# Tuning a minibinder against a DUF4351 protein

The target is a DUF4351 domain-containing protein from Ectothiorhodospira.

Target sequence: MLAERIKKWPERWRQEGLEQGLEQGTRRMLARLIVKKYGAIPTWAQTRLDQAGLEQLETWADAILEAETLEALVSEAPRH

Starting binder: DDDDERAERFRRAKRFIREVADDVDDPEDRLFLAIILARSVRNLLKRAGDDDDELSRELTEELARLLS

This is the structural model for those sequences.
């Protein structure tokens, strides 16, 4: 019973459709957090959101609680 | 004084998570938001150099409300 409470995401996120679904869901939900914290999303930020891949979205998700402004949030870039 | 700034950041984070939970009803959306916010909570605790398990527990409890 306890073991079934640990819901791991499917280990195989290799299917392109599943990866795009996770990315789109993350983008949508991050945008919702942005609107709640900073207000309406200006065009420049919406463009950045639309073009961001999952790693970039996750980097912004890491920072949403600490970033004081939308500009500060979007300036966070993933390092590779 | 430095403790006051740290406490203020954590209070703002808890308040924000609670406001999100009050604002969003869809279970799938709540699940995604919990995952996203858990990343930010982990980062917040890590950057604060947090060694206080109570603050970690409080933030985690707020995240759990999104899933209830």
């Amino acid at each position: 019973m306890l073991a079934e409470r640990i819901k791991k995401w499917p280990e195989r996120w290799r299917q392109e459709g599943l990866e795009q679904g996770l990315e789109q869901g993350t983008r949508r939900m991050l945008a919702r957090l942005i609107v709640k914290k900073y207000g309406a999303i200006p065009t420049w930020a919406q463009t950045r959101l639309d073009q961001a891949g999952l790693e970039q979205l996750e980097t912004w998700a890491d920072a949403i609680l600490e970033a004081e402004t939308l500009e500060a949030l979007v300036s966070e870039a993933p390092r590779h | 004084d430095d403790d006051d700034e740290r406490a203020e950041r954590f209070r703002r984070a808890k308040r924000f998570i609670r406001e999100v939970a009050d604002d969003v009803d869809d279970p799938e959306d709540r699940l995604f938001l919990a995952i996203i916010l858990a990343r930010s909570v982990r980062n917040l605790l890590k950057r604060a150099g947090d060694d206080d398990d109570e603050l970690s527990r409080e933030l985690t409890e707020e995240l759990a409300r999104l899933l209830s």

All structures and binding effects here are computed, and none is measured.

## The helices facing target M29, L33 and L65

Problem: A13 in binder helix 1 touches target L65, and L37 in helix 2 touches target L33. Is the A13F, L37V variant predicted to bind worse than the starting design, our reference?

Solution: Yes, far worse. No reliable binding position emerges. Phenylalanine may crowd L65, or valine may fall short of L33.

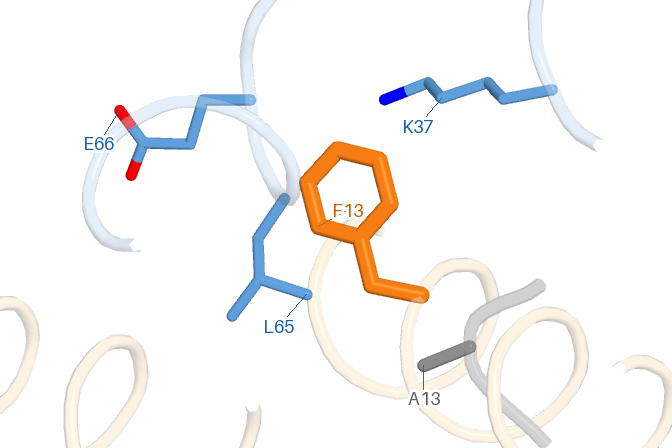
A13F near target K37, L65 and E66, with the old side chain gray, the new one orange and target residues blue. Each close-up shows one of several predicted models, with close polar atoms joined by dashes; a bond that most other predictions lack is treated as absent in the text.

Problem: Binder F32 lies against target L22, G25 and M29, and I36 against target T26, M29, L33 and A61. Do F32I and I36F give a firmer predicted hold?

Solution: No, a much looser one. I32 keeps only M29, while F36 keeps T26 and A61. Moving the ring along the helix apparently spoils the hydrophobic fit.

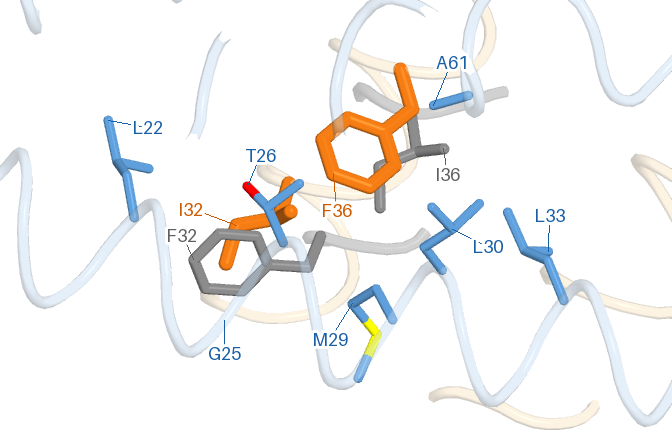
F32I and I36F among target L22, G25, T26, M29, L33 and A61.

Problem: Binder S40 touches target D62 and L65 and hydrogen-bonds to their backbone. Does S40R, with F32G at the L22 patch, improve predicted binding?

Solution: No, it is a large regression, with no dependable placement. Glycine removes the ring, and arginine probably overfills a tight site.

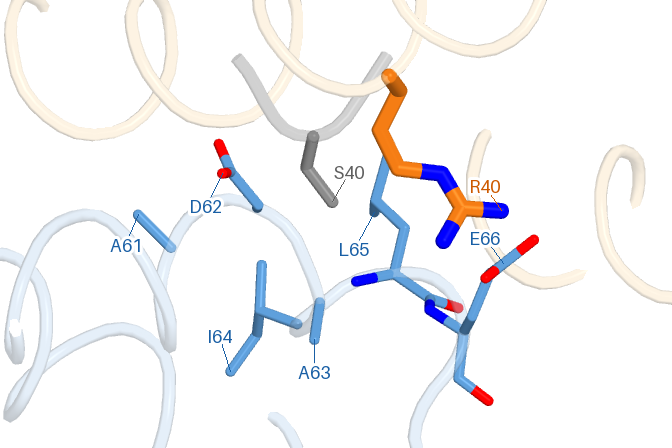
S40R, overlaid on the reference pose, beside target A61 through E66.

## Helix 2 beside target R32, D62 and E66

Problem: Binder D29 touches target M29 and forms a salt bridge with R32. Is predicted binding worse after D29E and S40A, which removes serine's hydrogen-bonding hydroxyl?

Solution: No, it is better, and this becomes the reference. E29 bridges to target R28 as well as R32, perhaps through its longer reach. A40 still touches D62 and L65, so the hydroxyl seems dispensable. The credit cannot be divided.

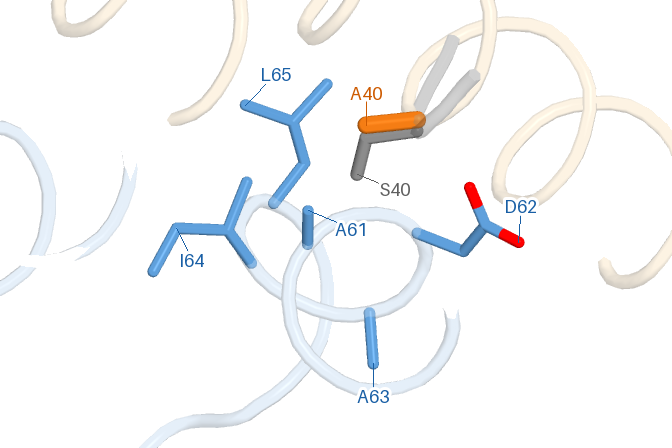
S40A beside target A61 through L65.

Problem: Binder A40 sits against target D62 and L65, and L44 against E66. Is the A40V, L44K variant expected to bind worse?

Solution: Yes, far worse, and it cannot be placed with certainty. Lysine could complement E66, but branched valine may keep the helix from seating closely.

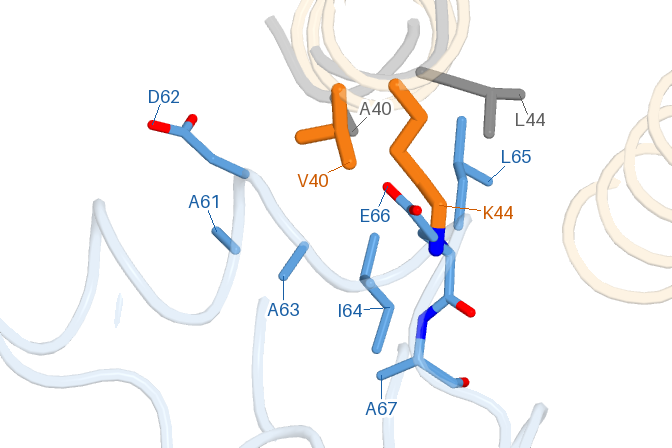
A40V and L44K, overlaid on the reference pose, near target A61 through A67.

## Helix 1 and its neighbors along target K36 and L65

Problem: Binder F16 contacts target L33, K36, K37 and L65, while R39 forms salt bridges with target E58 and D62. Do F16E and R39Y tighten the modelled hold?

Solution: No, they loosen it greatly, leaving no credible pose. Glutamate probably cannot replace a ring lying against leucines and lysine stems, and tyrosine lacks arginine's charge.

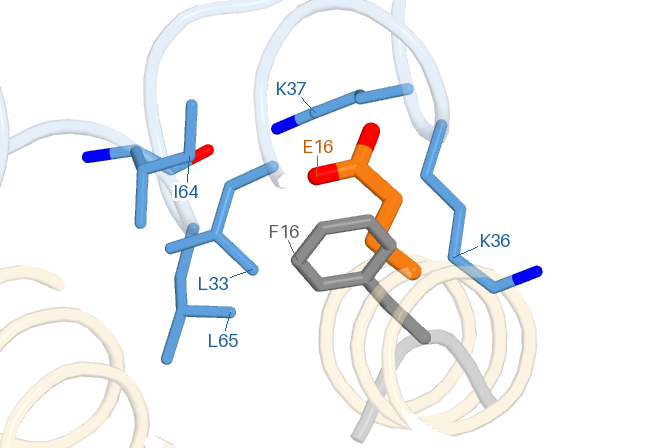
F16E, overlaid on the reference pose, near target L33, K36, K37 and L65.

Problem: Binder L33 touches target M29 and L33. Does L33Y, with F16M in the site by target K36, improve computed binding?

Solution: No, it is a large regression, and the pose is unresolved. Methionine may fill the ring's place poorly, or tyrosine may be too bulky.

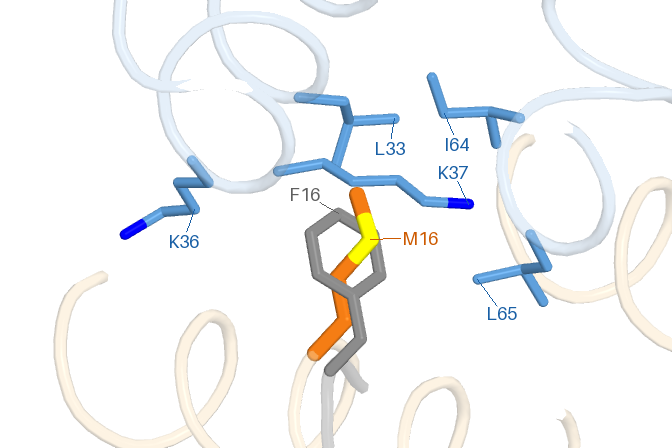
F16M near target L33, K36, K37 and L65.

Problem: Binder A13 and I17 both touch target L65. Is the design predicted to be a worse binder after A13L and I17L?

Solution: Yes, much worse. L13 keeps L65, but L17 has no consistent target contact, and binder V41 loses L65 too. Side-chain shape around this leucine seems to matter beyond hydrophobicity.

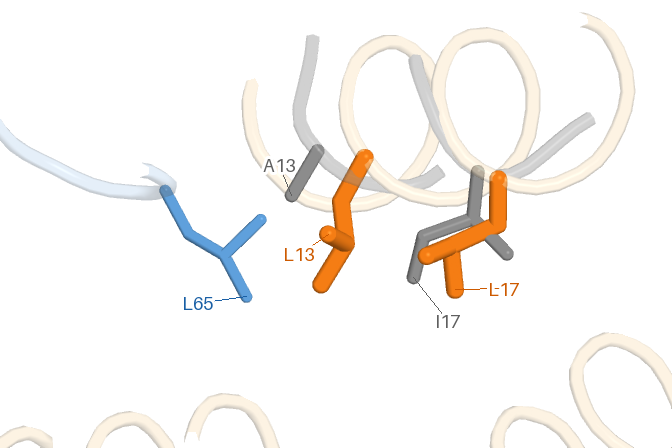
A13L and I17L beside target L65.

Problem: V24, in a binder loop, touches target R32, and binder I36 touches target M29. Is the V24L, I36L variant modelled to bind worse?

Solution: Yes, far worse. L24 only grazes M29 and R32. L36 keeps M29 and adds A61, but binder I17 and V41 lose L65, suggesting that the helices seat differently.

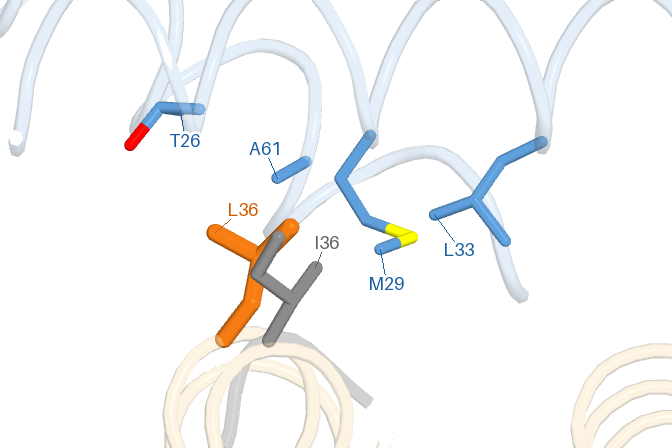
I36L among target T26, M29, L33 and A61.

Problem: Binder V20 shares target L33 and K36 with F16. Do F16Y and V20K leave the target more firmly bound in the prediction?

Solution: No, far less firmly, with no trustworthy placement. Lysine may repel K36, and tyrosine's hydroxyl may lack a partner.

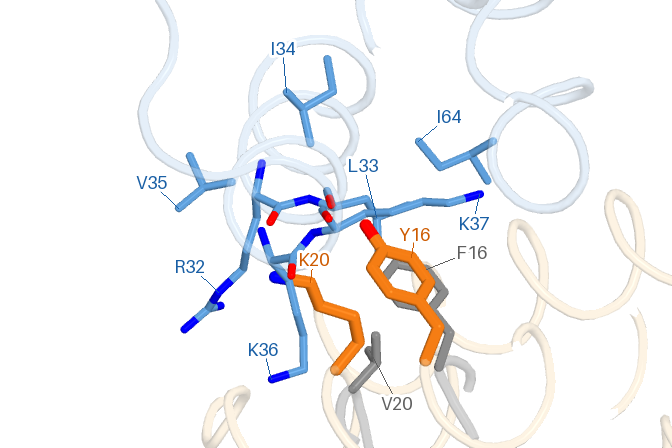
F16Y and V20K, overlaid on the reference pose, near target R32 through K37 and I64.

Problem: Binder A13 and F16 both contact target L65. Do A13P and F16L improve predicted binding?

Solution: No, this is a regression. P13 still touches L65, while L16 keeps target L33, K36 and K37 but misses L65. Shorter reach may contribute, as may proline's strain on helix 1.

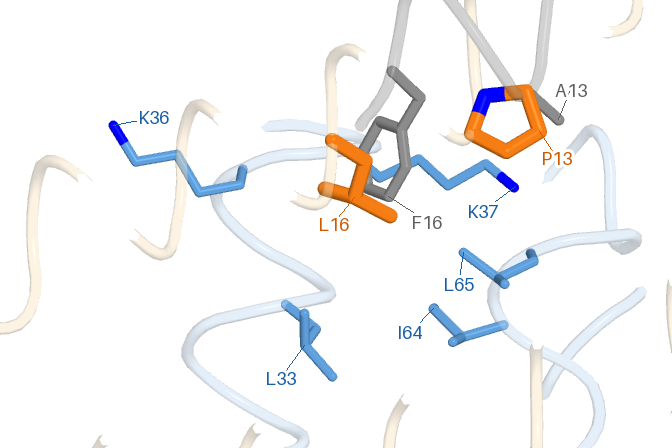
A13P and F16L near target L33, K36, K37 and L65.

Problem: Binder A13 touches target L65, and binder L33 touches target M29 and L33. Is predicted binding worse after A13I and L33A?

Solution: No, it is better, and both carry into the new reference. I13 keeps L65 and A33 keeps M29. Binder V24 gains M29, and I36 gains target T26 and L30. Trimming position 33 may let its neighbors settle closer, though neither substitution is tested alone.

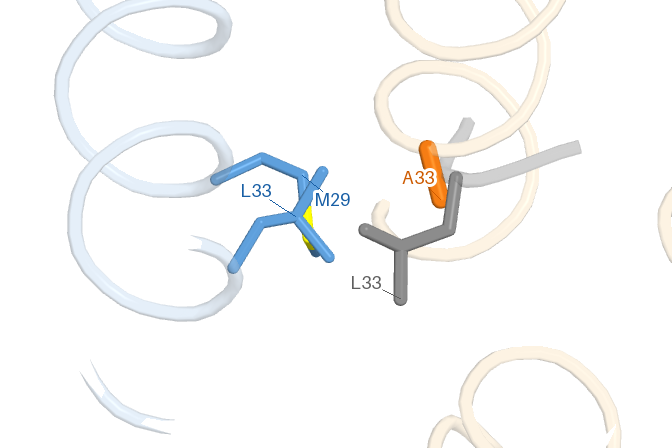
Binder L33A beside target M29 and L33.

## Helix 2 between the target's acidic and hydrophobic patches

Problem: Binder N43 hydrogen-bonds to the backbone of target D62, and R47 forms a salt bridge with target E66. Is the N43R, R47D variant expected to bind worse?

Solution: No, it is better and becomes the reference. R43 touches D62 and A63 and bridges to target E66 and E76. That likely outweighs placing D47 beside the similarly charged E66.

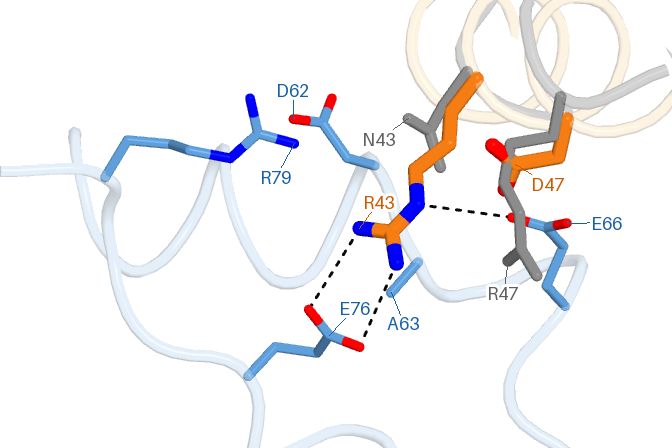
N43R and R47D near target D62, A63, E66, E76 and R79.

Problem: Binder I36 contacts target T26, M29, L30, L33 and A61, and L37 contacts target L33 and L65. Do I36M and L37F give a firmer computed hold?

Solution: No, a far looser one. F37 keeps both partners, but M36 loses T26 and L33, and binder V24 loses M29. Isoleucine's compact branching probably suits this site better.

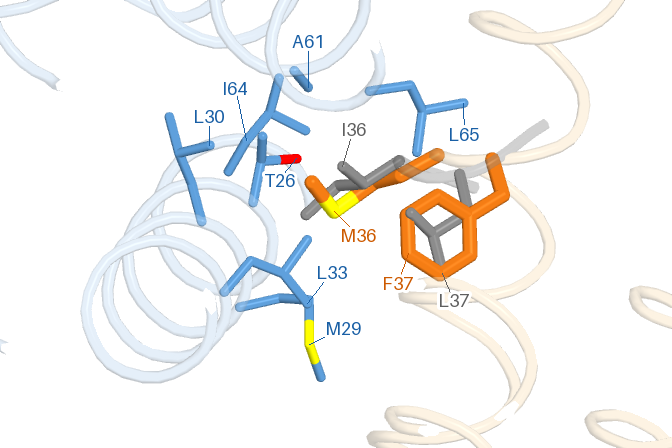
I36M and L37F among target T26, M29, L30, L33, A61 and L65.

Problem: Binder F32 covers target L22, G25 and M29, and L37 meets target L33 and L65. Do F32W and L37E improve predicted binding?

Solution: No, they bring a large regression and no convincing pose. Glutamate would put charge between leucines, and tryptophan may be too large.

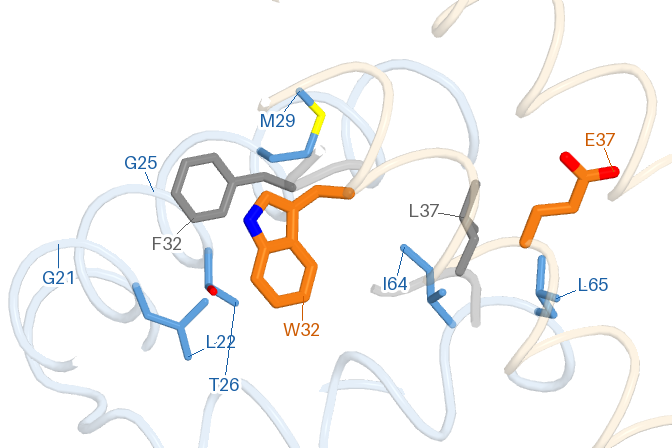
F32W and L37E, overlaid on the reference pose, near target L22, G25, M29 and L65.

Problem: Binder A40 touches target L65, and L44 touches target E66. Is this a worse binder in the model after A40G and L44D?

Solution: Yes, it is worse. G40 only brushes A61, D62 and L65, and D44 puts more negative charge by E66. Lost packing and repulsion could both contribute.

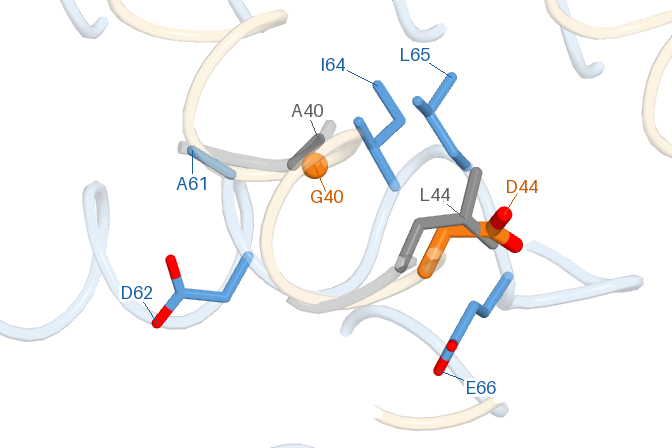
A40G and L44D near target A61, D62, L65 and E66.

## The edges of the interface

Problem: Binder E19 grazes target K36, and A33 touches target M29. Is the E19D, A33R variant predicted to bind worse?

Solution: Yes, far worse. D19 and R33 keep those partners, but binder V20 loses K36 and V24 loses M29. Arginine's bulk may push these neighbors away.

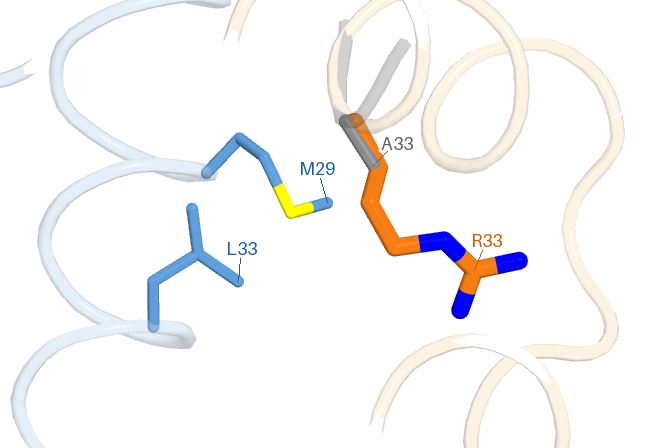
A33R beside target M29 and L33.

Problem: Binder V41 lightly contacts target L65, and L44 rests against E66. Do V41M and L44R strengthen the expected hold?

Solution: No, they weaken it greatly, and the placement is uncertain. Methionine may crowd L65, or leucine's packing may matter more than a complementary charge.

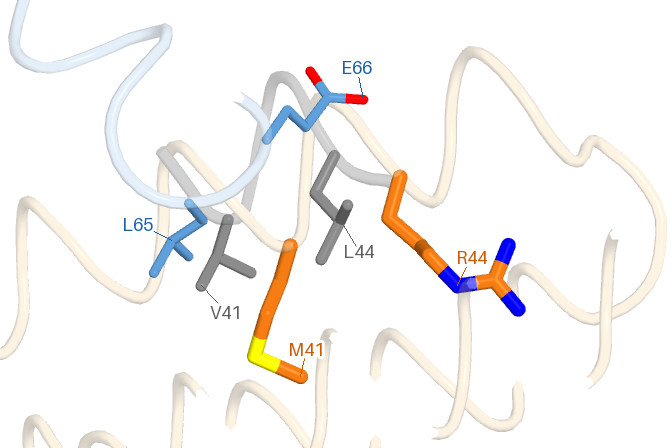
V41M and L44R, overlaid on the reference pose, beside target L65 and E66.

Problem: Binder D23 forms a salt bridge with target K36, and F32 covers target L22, G25 and M29. Do D23V and F32Y improve predicted binding?

Solution: No, this is a regression. Y32 keeps the ring's contacts and adds a hydrogen bond to the backbone of target G21, while V23 merely skims R32. The lost salt bridge is the likelier cause.

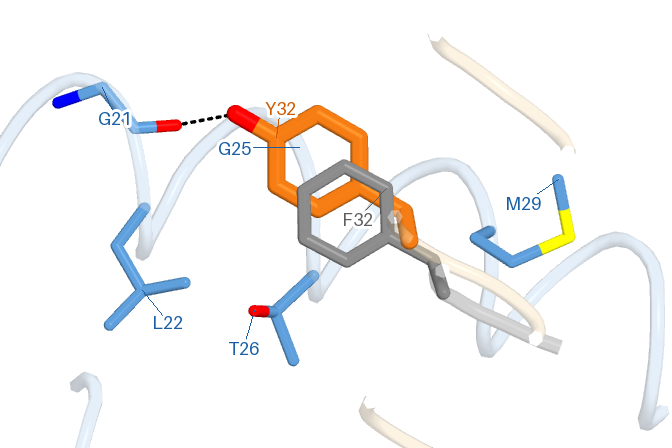
F32Y among target G21, L22, G25, T26 and M29.

## What the target wants

The best design carries A13I, D29E, L33A, S40A, N43R and R47D. It is predicted to bind far better than the start, with a confidently modelled interface.

Final binder: DDDDERAERFRRIKRFIREVADDVDDPEERLFAAIILARAVRRLLKDAGDDDDELSRELTEELARLLS

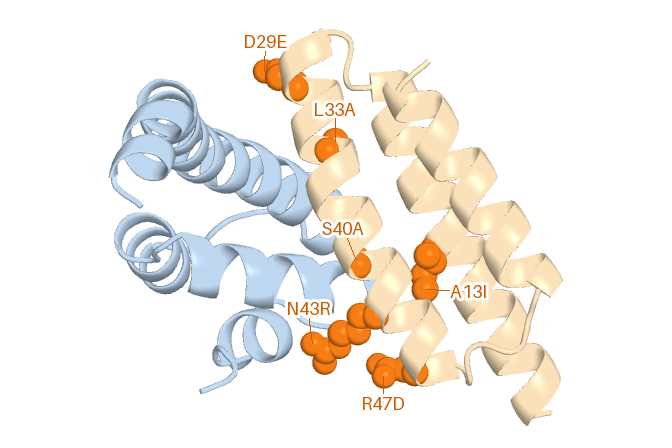
The final complex, with the target pale blue, the binder pale orange and side chains that differ from the start as orange spheres.

Because substitutions come in pairs, individual preferences are inferences. The predictions favor a closely fitted hydrophobic center: binder F16 against target L33, K36, K37 and L65, F32 over L22, G25 and M29, and I36 between T26 and A61. Binder I13, V20, L37 and L44 add nonpolar contacts. Alanine suits binder positions 33 and 40, where small side chains seem to allow close seating.

Around that center, the predictions favor complementary charges: binder D23 for target K36, E29 for R32, R39 for D62, and R43 for E66 and E76. D47 is carried along with no evidence that it helps.

The predictions disfavor bulk at binder positions 33 and 40, charge at 16, 20, 37 or 44, and replacing F16, F32 or I36, even with similar side chains.